Designing a minibinder against a bacterial Sel1 repeat protein

The target is a bacterial protein of the Sel1 repeat family, or possibly one domain of it.

Target sequence: MKSLKVIALFIISLLNAELTHYERGVLLYEQRASKAEGLNANTEIIDQAINEFLKGYKTSGSELSSGIYLLRCYYYKGKFVAEDDQKKKDFFNQGKALGEKLIELYPEAAGAYYWYLVNLGSWAEVYGILSAAKEGVANTMRKVFN

Starting binder, 71 residues: SEEVKKEVEEIIEEIEKYLPSMEPDEREPHKVLFDILVEMFKEALGSEEALEEVKRMLQKFYEIMRTGKGQ

Computed backbone of the complex, before any changes:
């Protein structure tokens, strides 16, 4: 009797455990493609993840980790959600701009460079300037992977 | 040298075999960077120093992609 009550209280405690905004964002992000065939539900999940990461970005101790996931989210929206080239440009512009800021603030954060490059390459492609931007991208790749 | 070039080609082949095992939305961002690295390899073919550089970059890229720890 008492062991069942203790087990039930433990389970209830786990269900009420507070997650950080960053941690909530990660759980939502992992479900971003849970209904890949019906993309409308995926839009809601990725937008909720972005909202949590925006809050985590403004929270001491999770600025960098949330910022890197925002780069992942902006790429995801630009690549898989955006309906036309202008919307793709809008998301990749956001990813490129945030990535530049993160690298300036955290010049040794490999994850920030990685996802910055993903947004930068996608940005250059959708603007039709990949061949002209190629050297800038390659130089950033050398900084990151050397 | 021909030996370093062959080593780079082998790494590229390993990555090409690994990529299809990923879900599309996970694979595609890695493919953005991989395609750029392959172009850098093609441009490096006349330089031993450039080939060594591209080799190191591909090795690090593959490690990050395979482990998911470059985040």
């Amino acid at each position: 009797m008492k062991s069942l009550k203790v087990i039930a209280l433990f389970i209830i405690s786990l269900l009420n455990a507070e997650l950080t905004h960053y941690e909530r964002g990660v759980l939502l992000y992992e479900q971003r493609a849970s209904k890949a065939e019906g993309l409308n539900a995926n839009t809601e999940i990725i937008d909720q993840a972005i909202n949590e990461f925006l809050k985590g970005y403004k929270t001491s101790g999770s600025e960098l980790s949330s910022g890197i996931y925002l780069l992942r989210c902006y790429y995801y929206k630009g690549k898989f959600v955006a309906e036309d080239d202008q919307k793709k440009k809008d998301f990749f512009n956001q990813g490129k701009a945030l990535g530049e800021k993160l690298i300036e603030l955290y010049p040794e954060a490999a994850g920030a460079y990685y996802w910055y490059l993903v947004n930068l390459g996608s940005w250059a492609e959708v603007y039709g300037i990949l061949s002209a931007a190629k050297e800038g991208v390659a130089n950033t790749m050398r900084k990151v992977f050397n | 040298s021909e030996e370093v070039k062959k080593e780079v080609e082998e790494i590229i082949e390993e990555i090409e075999k690994y990529l299809p095992s990923m879900e599309p939305d996970e694979r595609e961002p890695h493919k953005v960077l991989f395609d750029i690295l392959v172009e850098m390899f093609k441009e490096a073919l006349g330089s031993e120093e450039a080939l060594e550089e591209v080799k190191r970059m591909l090795q690090k890229f593959y490690e990050i992609m395979r482990t998911g720890k470059g985040q």

The site is a largely helical surface. Target Y114, L117, V118, M141 and F145 form a hydrophobic patch, with Y75, F80 and W115 toward one end and the basic K134 and R142 toward the other. The binder lays its second and third helices across it. All structures and binding outcomes here are computational predictions, not measured results. Each mutant is made from, and compared with, the best design so far, which I call the template. Mutations are always in the binder.

1. The first mutant combines P29->W, M57->Q and Q71->E. P29 sits against target Y75, W115 and V118, M57 lies on target M141, R142 and F145, and Q71 only grazes the surface. In the model, these mutations render the binder far less sticky, and we keep the template. No reliable pose emerges. Tryptophan may be too large for the proline's niche, and glutamine too polar for the methionine's, but the effects cannot be separated.

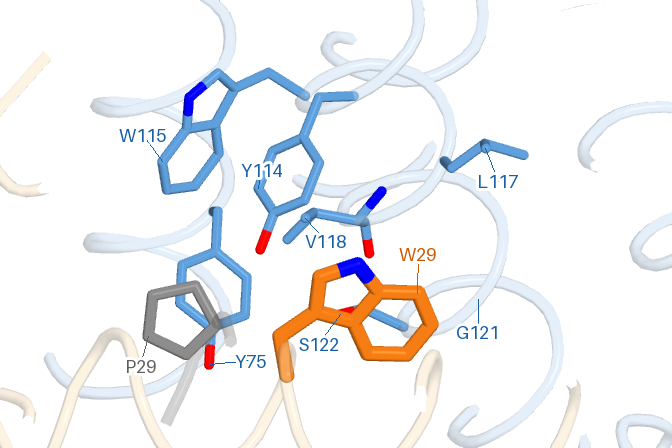
P29->W near target Y75, W115 and V118, with the old side chain gray, the new one orange and target residues blue. Here and below, any dashes link polar atoms that lie close in one sampled model; the text counts only contacts that most of the models share.

2. Next come V32->F, I36->L, M57->K and K60->R. V32 covers target G121, I36 touches target V137 and M141, and M57 and K60 share target F145. The prediction is much poorer binding, so the template stays. The model cannot place this binder with confidence. One plausible cost is the lysine at 57, which would bring charge into a hydrophobic contact beside target R142.

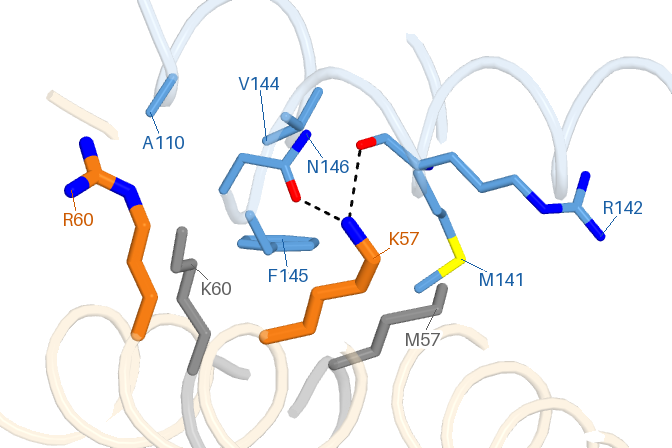
M57->K and K60->R near target M141, R142 and F145.

3. Here the second helix takes E28->F, L33->P and E43->P. E28 rests on target K79 and F80, L33 sits in the middle of the hydrophobic patch, and E43 forms a salt bridge with target K134. This variant is predicted to lose a great deal of affinity and is dropped. It has no dependable pose. Proline lacks the amide hydrogen that helical bonding needs, so these substitutions probably distort the main binding helix.

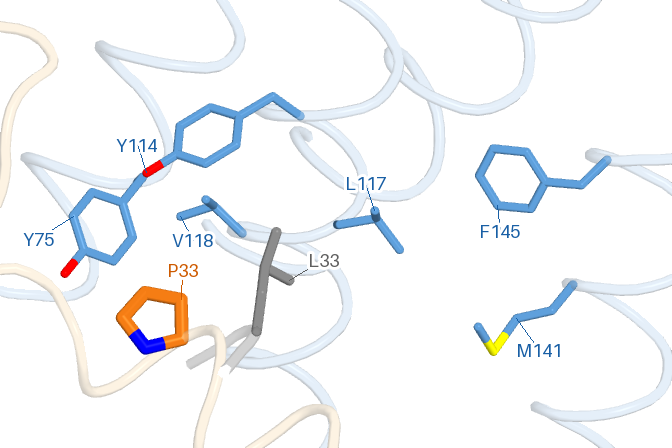
L33->P among target Y114, L117, V118, M141 and F145.

4. This mutant carries E53->P, R56->Y, I64->L and G70->A. E53 pairs with target R142 and hydrogen-bonds to target N146, while R56 hardly reaches the surface. I64 lies on target Y114 and F145, and G70 makes a backbone hydrogen bond with target G111. The computed outcome is a large loss of binding, and the template stands. Y56 finds target F145 and A70 finds target Y114 and W115, but P53 and L64 give up the old contacts, and binder L33 and I36 leave target M141. The peripheral gains apparently cannot pay for a loosened center.

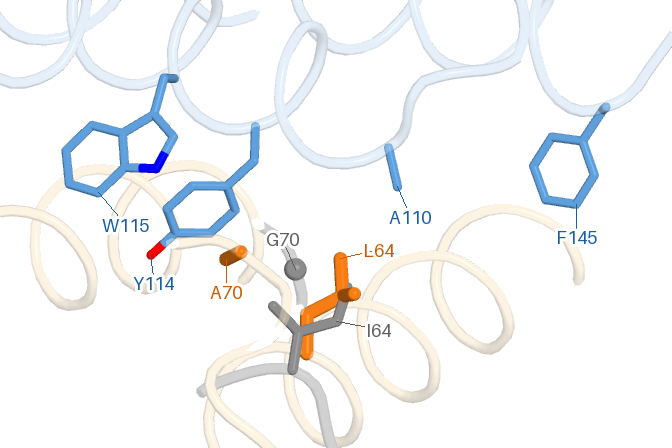
G70->A and I64->L near target A110, Y114, W115 and F145.

5. Now we have D25->L, E43->G and F61->Y. D25 forms a salt bridge with target R32 and touches target Y76 and F80, E43 pairs with target K134, and F61 contacts target Y114 and F145. The changes make the binder less sticky in the prediction, and none is kept. L25 retains the aromatic contacts, but both salt bridges go and Y61 holds only target F145. Any of these losses could contribute, as could a glycine within the helix.

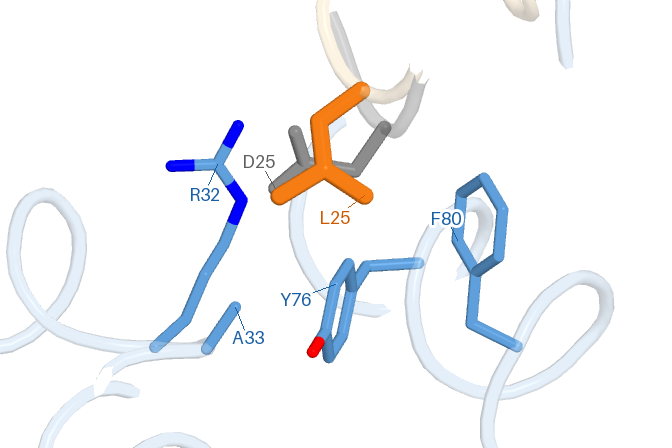
D25->L near target R32, Y76 and F80.

6. K42->E reverses a charge on the second helix, at a position with no steady target contact. The model suggests much poorer binding, so K42 stays. The glutamate makes no steady contact either, yet binder V32 leaves target G121 and binder E43 loses target K134. The effect seems indirect, and the contacts do not explain its size.

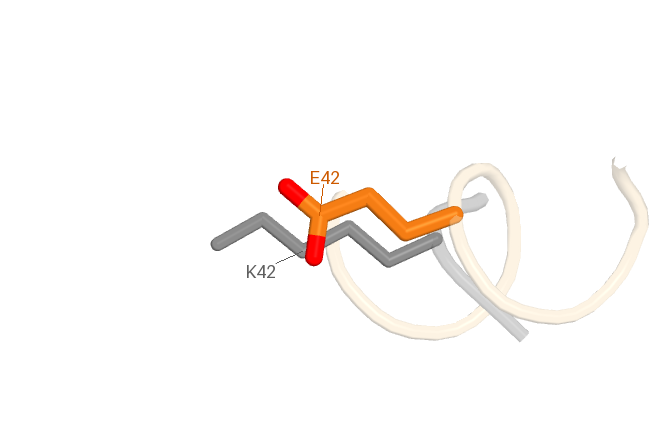
K42->E, with no target residue close enough to draw.

7. V32->L, L37->Y, E39->L and M40->Q all fall on the second helix. V32 faces target G121, L37 touches target M141, E39 brushes target K134, and M40 lies across target A138, M141 and R142. The variant is expected to lose much of its affinity, leaving the template unchanged. No convincing pose is found. Adding polar groups at both 37 and 40 may spoil the greasy surface around target M141.

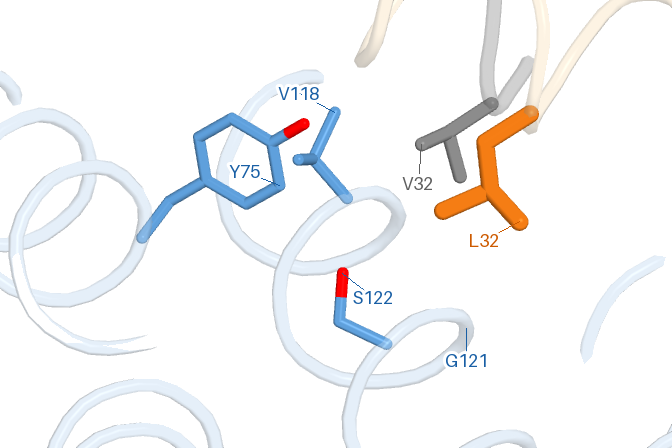
V32->L near target V118, G121 and S122.

8. This mutant joins V32->F, E43->Y, E53->Y and G70->K. V32 contacts target G121, the glutamates pair with target K134 and R142, and G70 bonds to the backbone of target G111. The predicted result is a severe loss of binding, and we set it aside. The pose is too uncertain to read. Removing both acids probably hurts, and phenylalanine may crowd position 32, although no mutant tests that alone.

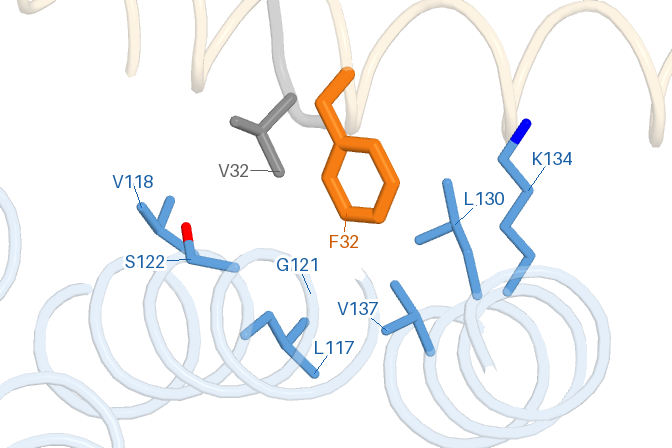
V32->F near target V118, G121 and V137.

9. I64->G alone removes the side chain that lies on target Y114 and F145. As modelled, it leaves the binder far less sticky, and isoleucine is retained. G64 has no steady contact, and binder F61 also loses target Y114. Glycine likely costs both packing and stability in the third helix.

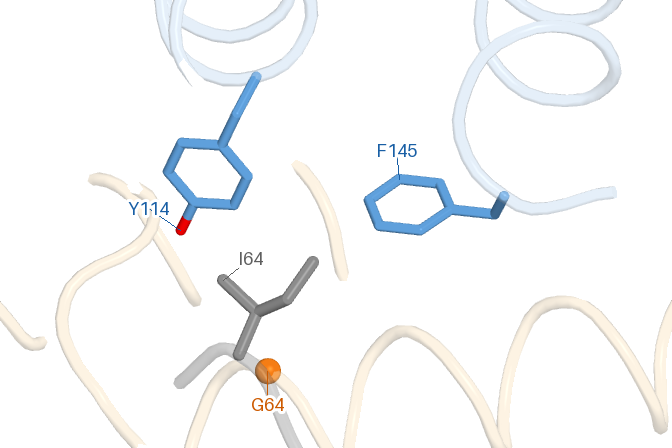
I64->G beside target Y114 and F145.

10. The mutations here are D25->N, E28->Y, L37->M and F61->Q. D25 pairs with target R32, E28 rests on target K79 and F80, L37 meets target M141, and F61 meets target Y114 and F145. The calculation points to much weaker binding, so the template remains. With no trustworthy pose, I can only suggest that replacing the ring at 61 with a polar amide weakens the hydrophobic face.

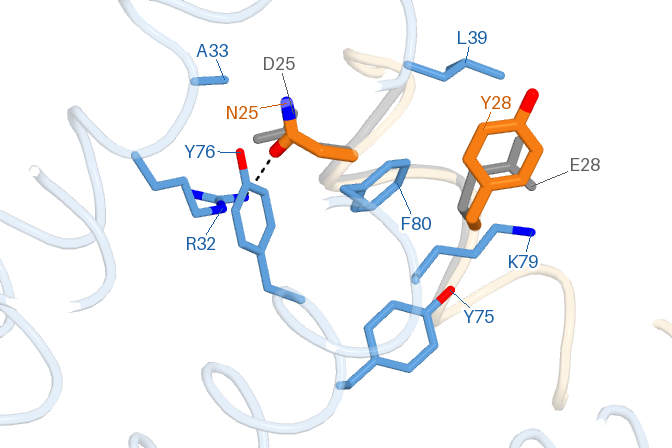
D25->N and E28->Y near target R32, Y76, K79 and F80.

11. Next are E26->D, E43->D and I64->E. E26 skims target R32, E43 pairs with target K134, and I64 lies on target Y114 and F145. This variant roughly keeps its predicted affinity and is not adopted. D43 preserves the salt bridge, D26 has no steady contact, and E64 only grazes target F145. Since this much lost packing at 64 is tolerated here, the glycine result may owe more to helix stability, unless the other mutations compensate.

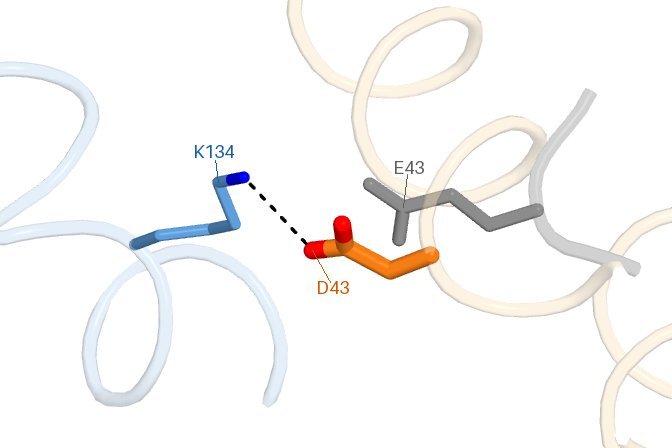
E43->D beside target K134.

12. D25->E adds one methylene to the residue that pairs with target R32 and touches target Y76 and F80. The computed outcome is a large gain in binding, and this becomes the template. E25 keeps the aromatic contacts, packs against target R32 and A33, and makes a backbone hydrogen bond to R32 in place of the salt bridge. The longer side chain seems to seat this end of the helix more snugly.

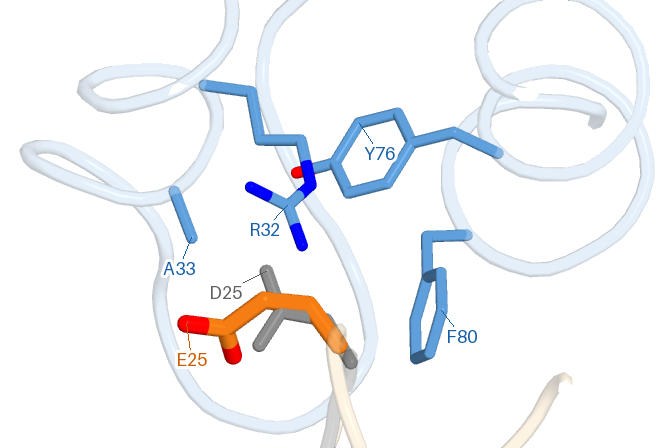
D25->E among target R32, A33, Y76 and F80.

13. K69->E reverses the charge of a loop residue that just reaches target R72. In the model the binder is about as sticky as before, so the template keeps its lysine. E69 finds no steady partner, and binder E43 loses its salt bridge to target K134. Neither contact appears to matter much in this pose.

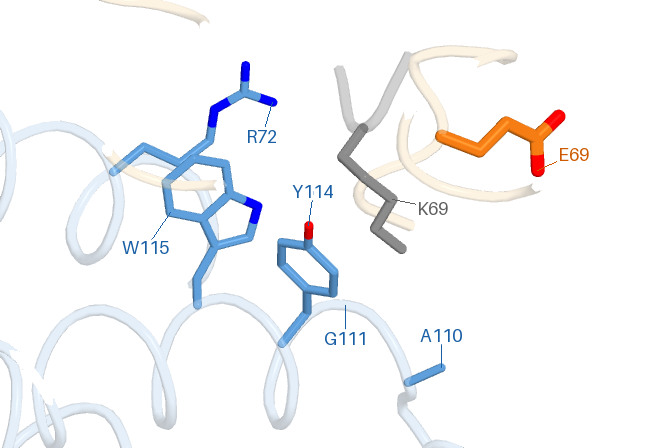
K69->E near target R72, Y114 and W115.

14. K69->E now comes with E26->L and H30->Y. E26 and K69 are at the margins, near target R32 and R72 respectively, while H30 packs against and hydrogen-bonds to target Y114. The prediction is better binding, and all three enter the template. The pose shifts. L26 settles on target Y75, W115 and V118, and Y30 covers target Y114, L117 and V118 while bonding to the Y114 backbone. E69 now touches target Y114 and makes a backbone hydrogen bond to target W115, and binder E25 moves from target A33 and Y76 to Y75. Because K69->E was neutral alone, the added hydrophobic coverage from 26 and 30 is the likelier cause.

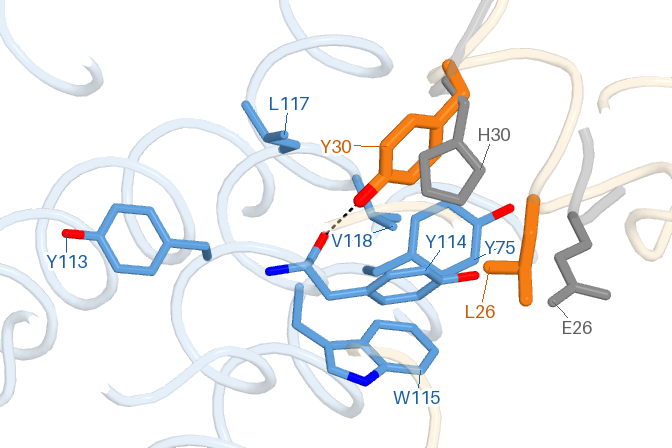
H30->Y and E26->L near target Y75, Y114, W115, L117 and V118, with the earlier binder superimposed on the mutant's pose.

15. This mutant makes E25->D, E28->K, Y30->W and G70->D. E25 contacts target Y75 and F80, and E28 pairs with target K79 but lies close to the like-charged target E125. Y30 covers target Y114, L117 and V118, and G70 has no steady contact. The variant gains predicted affinity and becomes the template. W30 covers the same residues without the hydrogen bond, and binder P29 gains target S122. D25 adds packing on target K79, while D70 just reaches target R72. K28 trades repulsion from target E125 for repulsion from K79. The larger ring may fill the patch better, though no mutation is isolated. The shifted pose does not seem to need glutamate at 25.

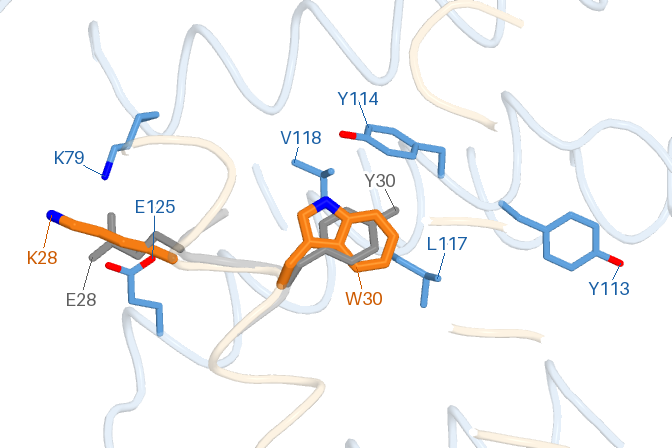
Y30->W and E28->K near target K79, Y114, L117, V118 and E125.

16. Q71->D changes the binder's last residue, which rests on target A110. The expected outcome is no real change in binding, and Q71 stays. D71 only brushes target I68, A110 and G111, while binder D70 gains a salt bridge with target R72. These exposed contacts may be worth little, or may cancel.

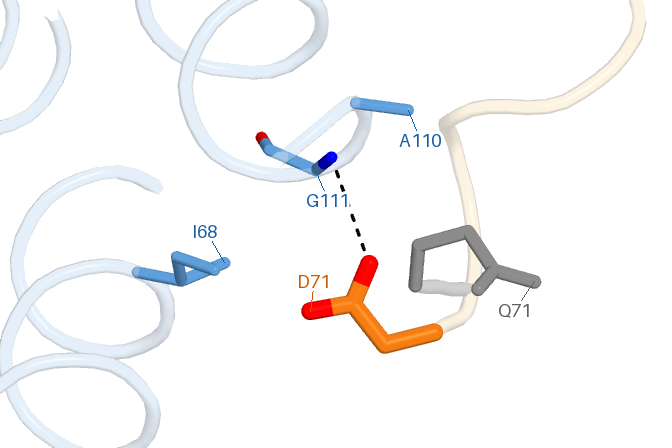
Q71->D near target I68, A110 and G111.

17. Here we have P29->Y, W30->L and M65->F. P29 fits against target V118, G121 and S122, W30 covers target Y114, L117 and V118, and M65 grazes target Y114. Together the mutations render the binder far less sticky in the model, and the template holds. No reliable pose remains. As with tryptophan earlier, a large ring at 29 probably lacks room, and leucine at 30 would cover less of the patch.

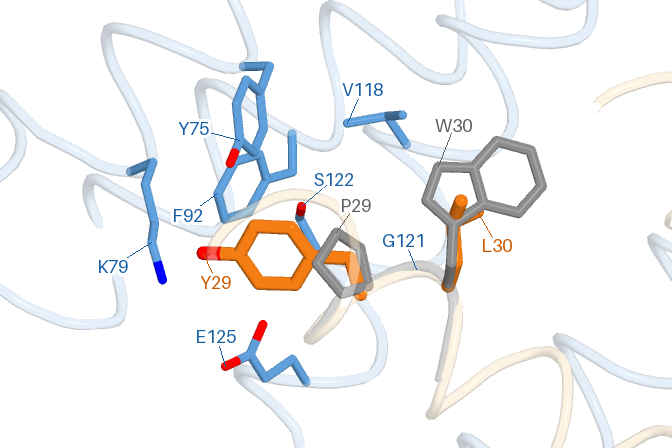
P29->Y and W30->L near target Y75, V118, G121 and S122, with the mutant superimposed on the template's pose.

18. This mutant combines L26->F, K60->H and I64->M. L26 sits on target Y75, W115 and V118, K60 on target F145, and I64 on target Y113, Y114, L117 and F145. The model suggests poorer binding, so we keep the template. H60 adds a hydrogen bond to the backbone of target F145, but F26 loses target V118 and M64 loses target L117 and F145. The branched side chains seem to fit these surfaces better.

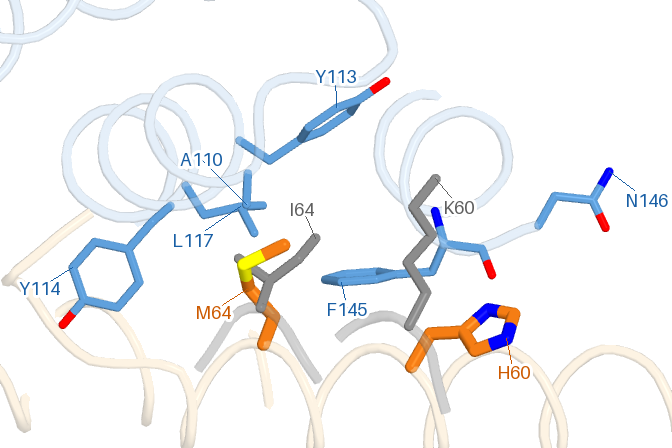
I64->M and K60->H near target Y113, Y114, L117 and F145.

The best design overall is mutant 15, which has a confidently modelled interface and is predicted to bind far better than the start. Its net mutations are E26->L, E28->K, H30->W, K69->E and G70->D.

Final sequence: SEEVKKEVEEIIEEIEKYLPSMEPDLRKPWKVLFDILVEMFKEALGSEEALEEVKRMLQKFYEIMRTGEDQ

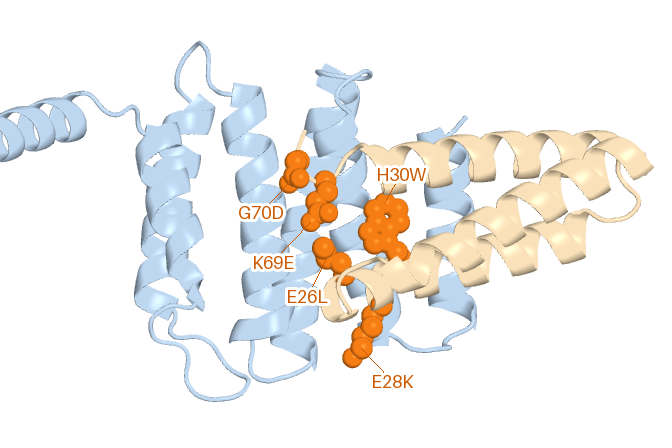
The final complex, with the target pale blue, the binder pale orange and side chains that differ from the start as orange spheres.

For this target, the predictions favor a continuous hydrophobic face on intact helices. On the binder's second helix, that means leucine at 26 against target Y75, W115 and V118, a compact proline at 29 against target G121 and S122, and a large aromatic at 30 over target Y114, L117 and V118. Binder L33, I36, L37 and M40 extend this face around target M141 and A138. On the third helix, M57, K60, F61 and I64 gather around target F145, with isoleucine the best-supported choice at 64.

At the edges, the predictions favor keeping the acid at binder 53 opposite target R142, and an acid at 25 whose best length seems to depend on the pose. Charge changes in the binder's tail do little alone. The predictions argue against new prolines or glycines within the helices, bulky rings at 29 or 32, polar replacements at 40, 57 or 61, and reversing the charge of binder K42. Apart from I64->G and K42->E, those warnings rest on combined mutations and are correspondingly less certain.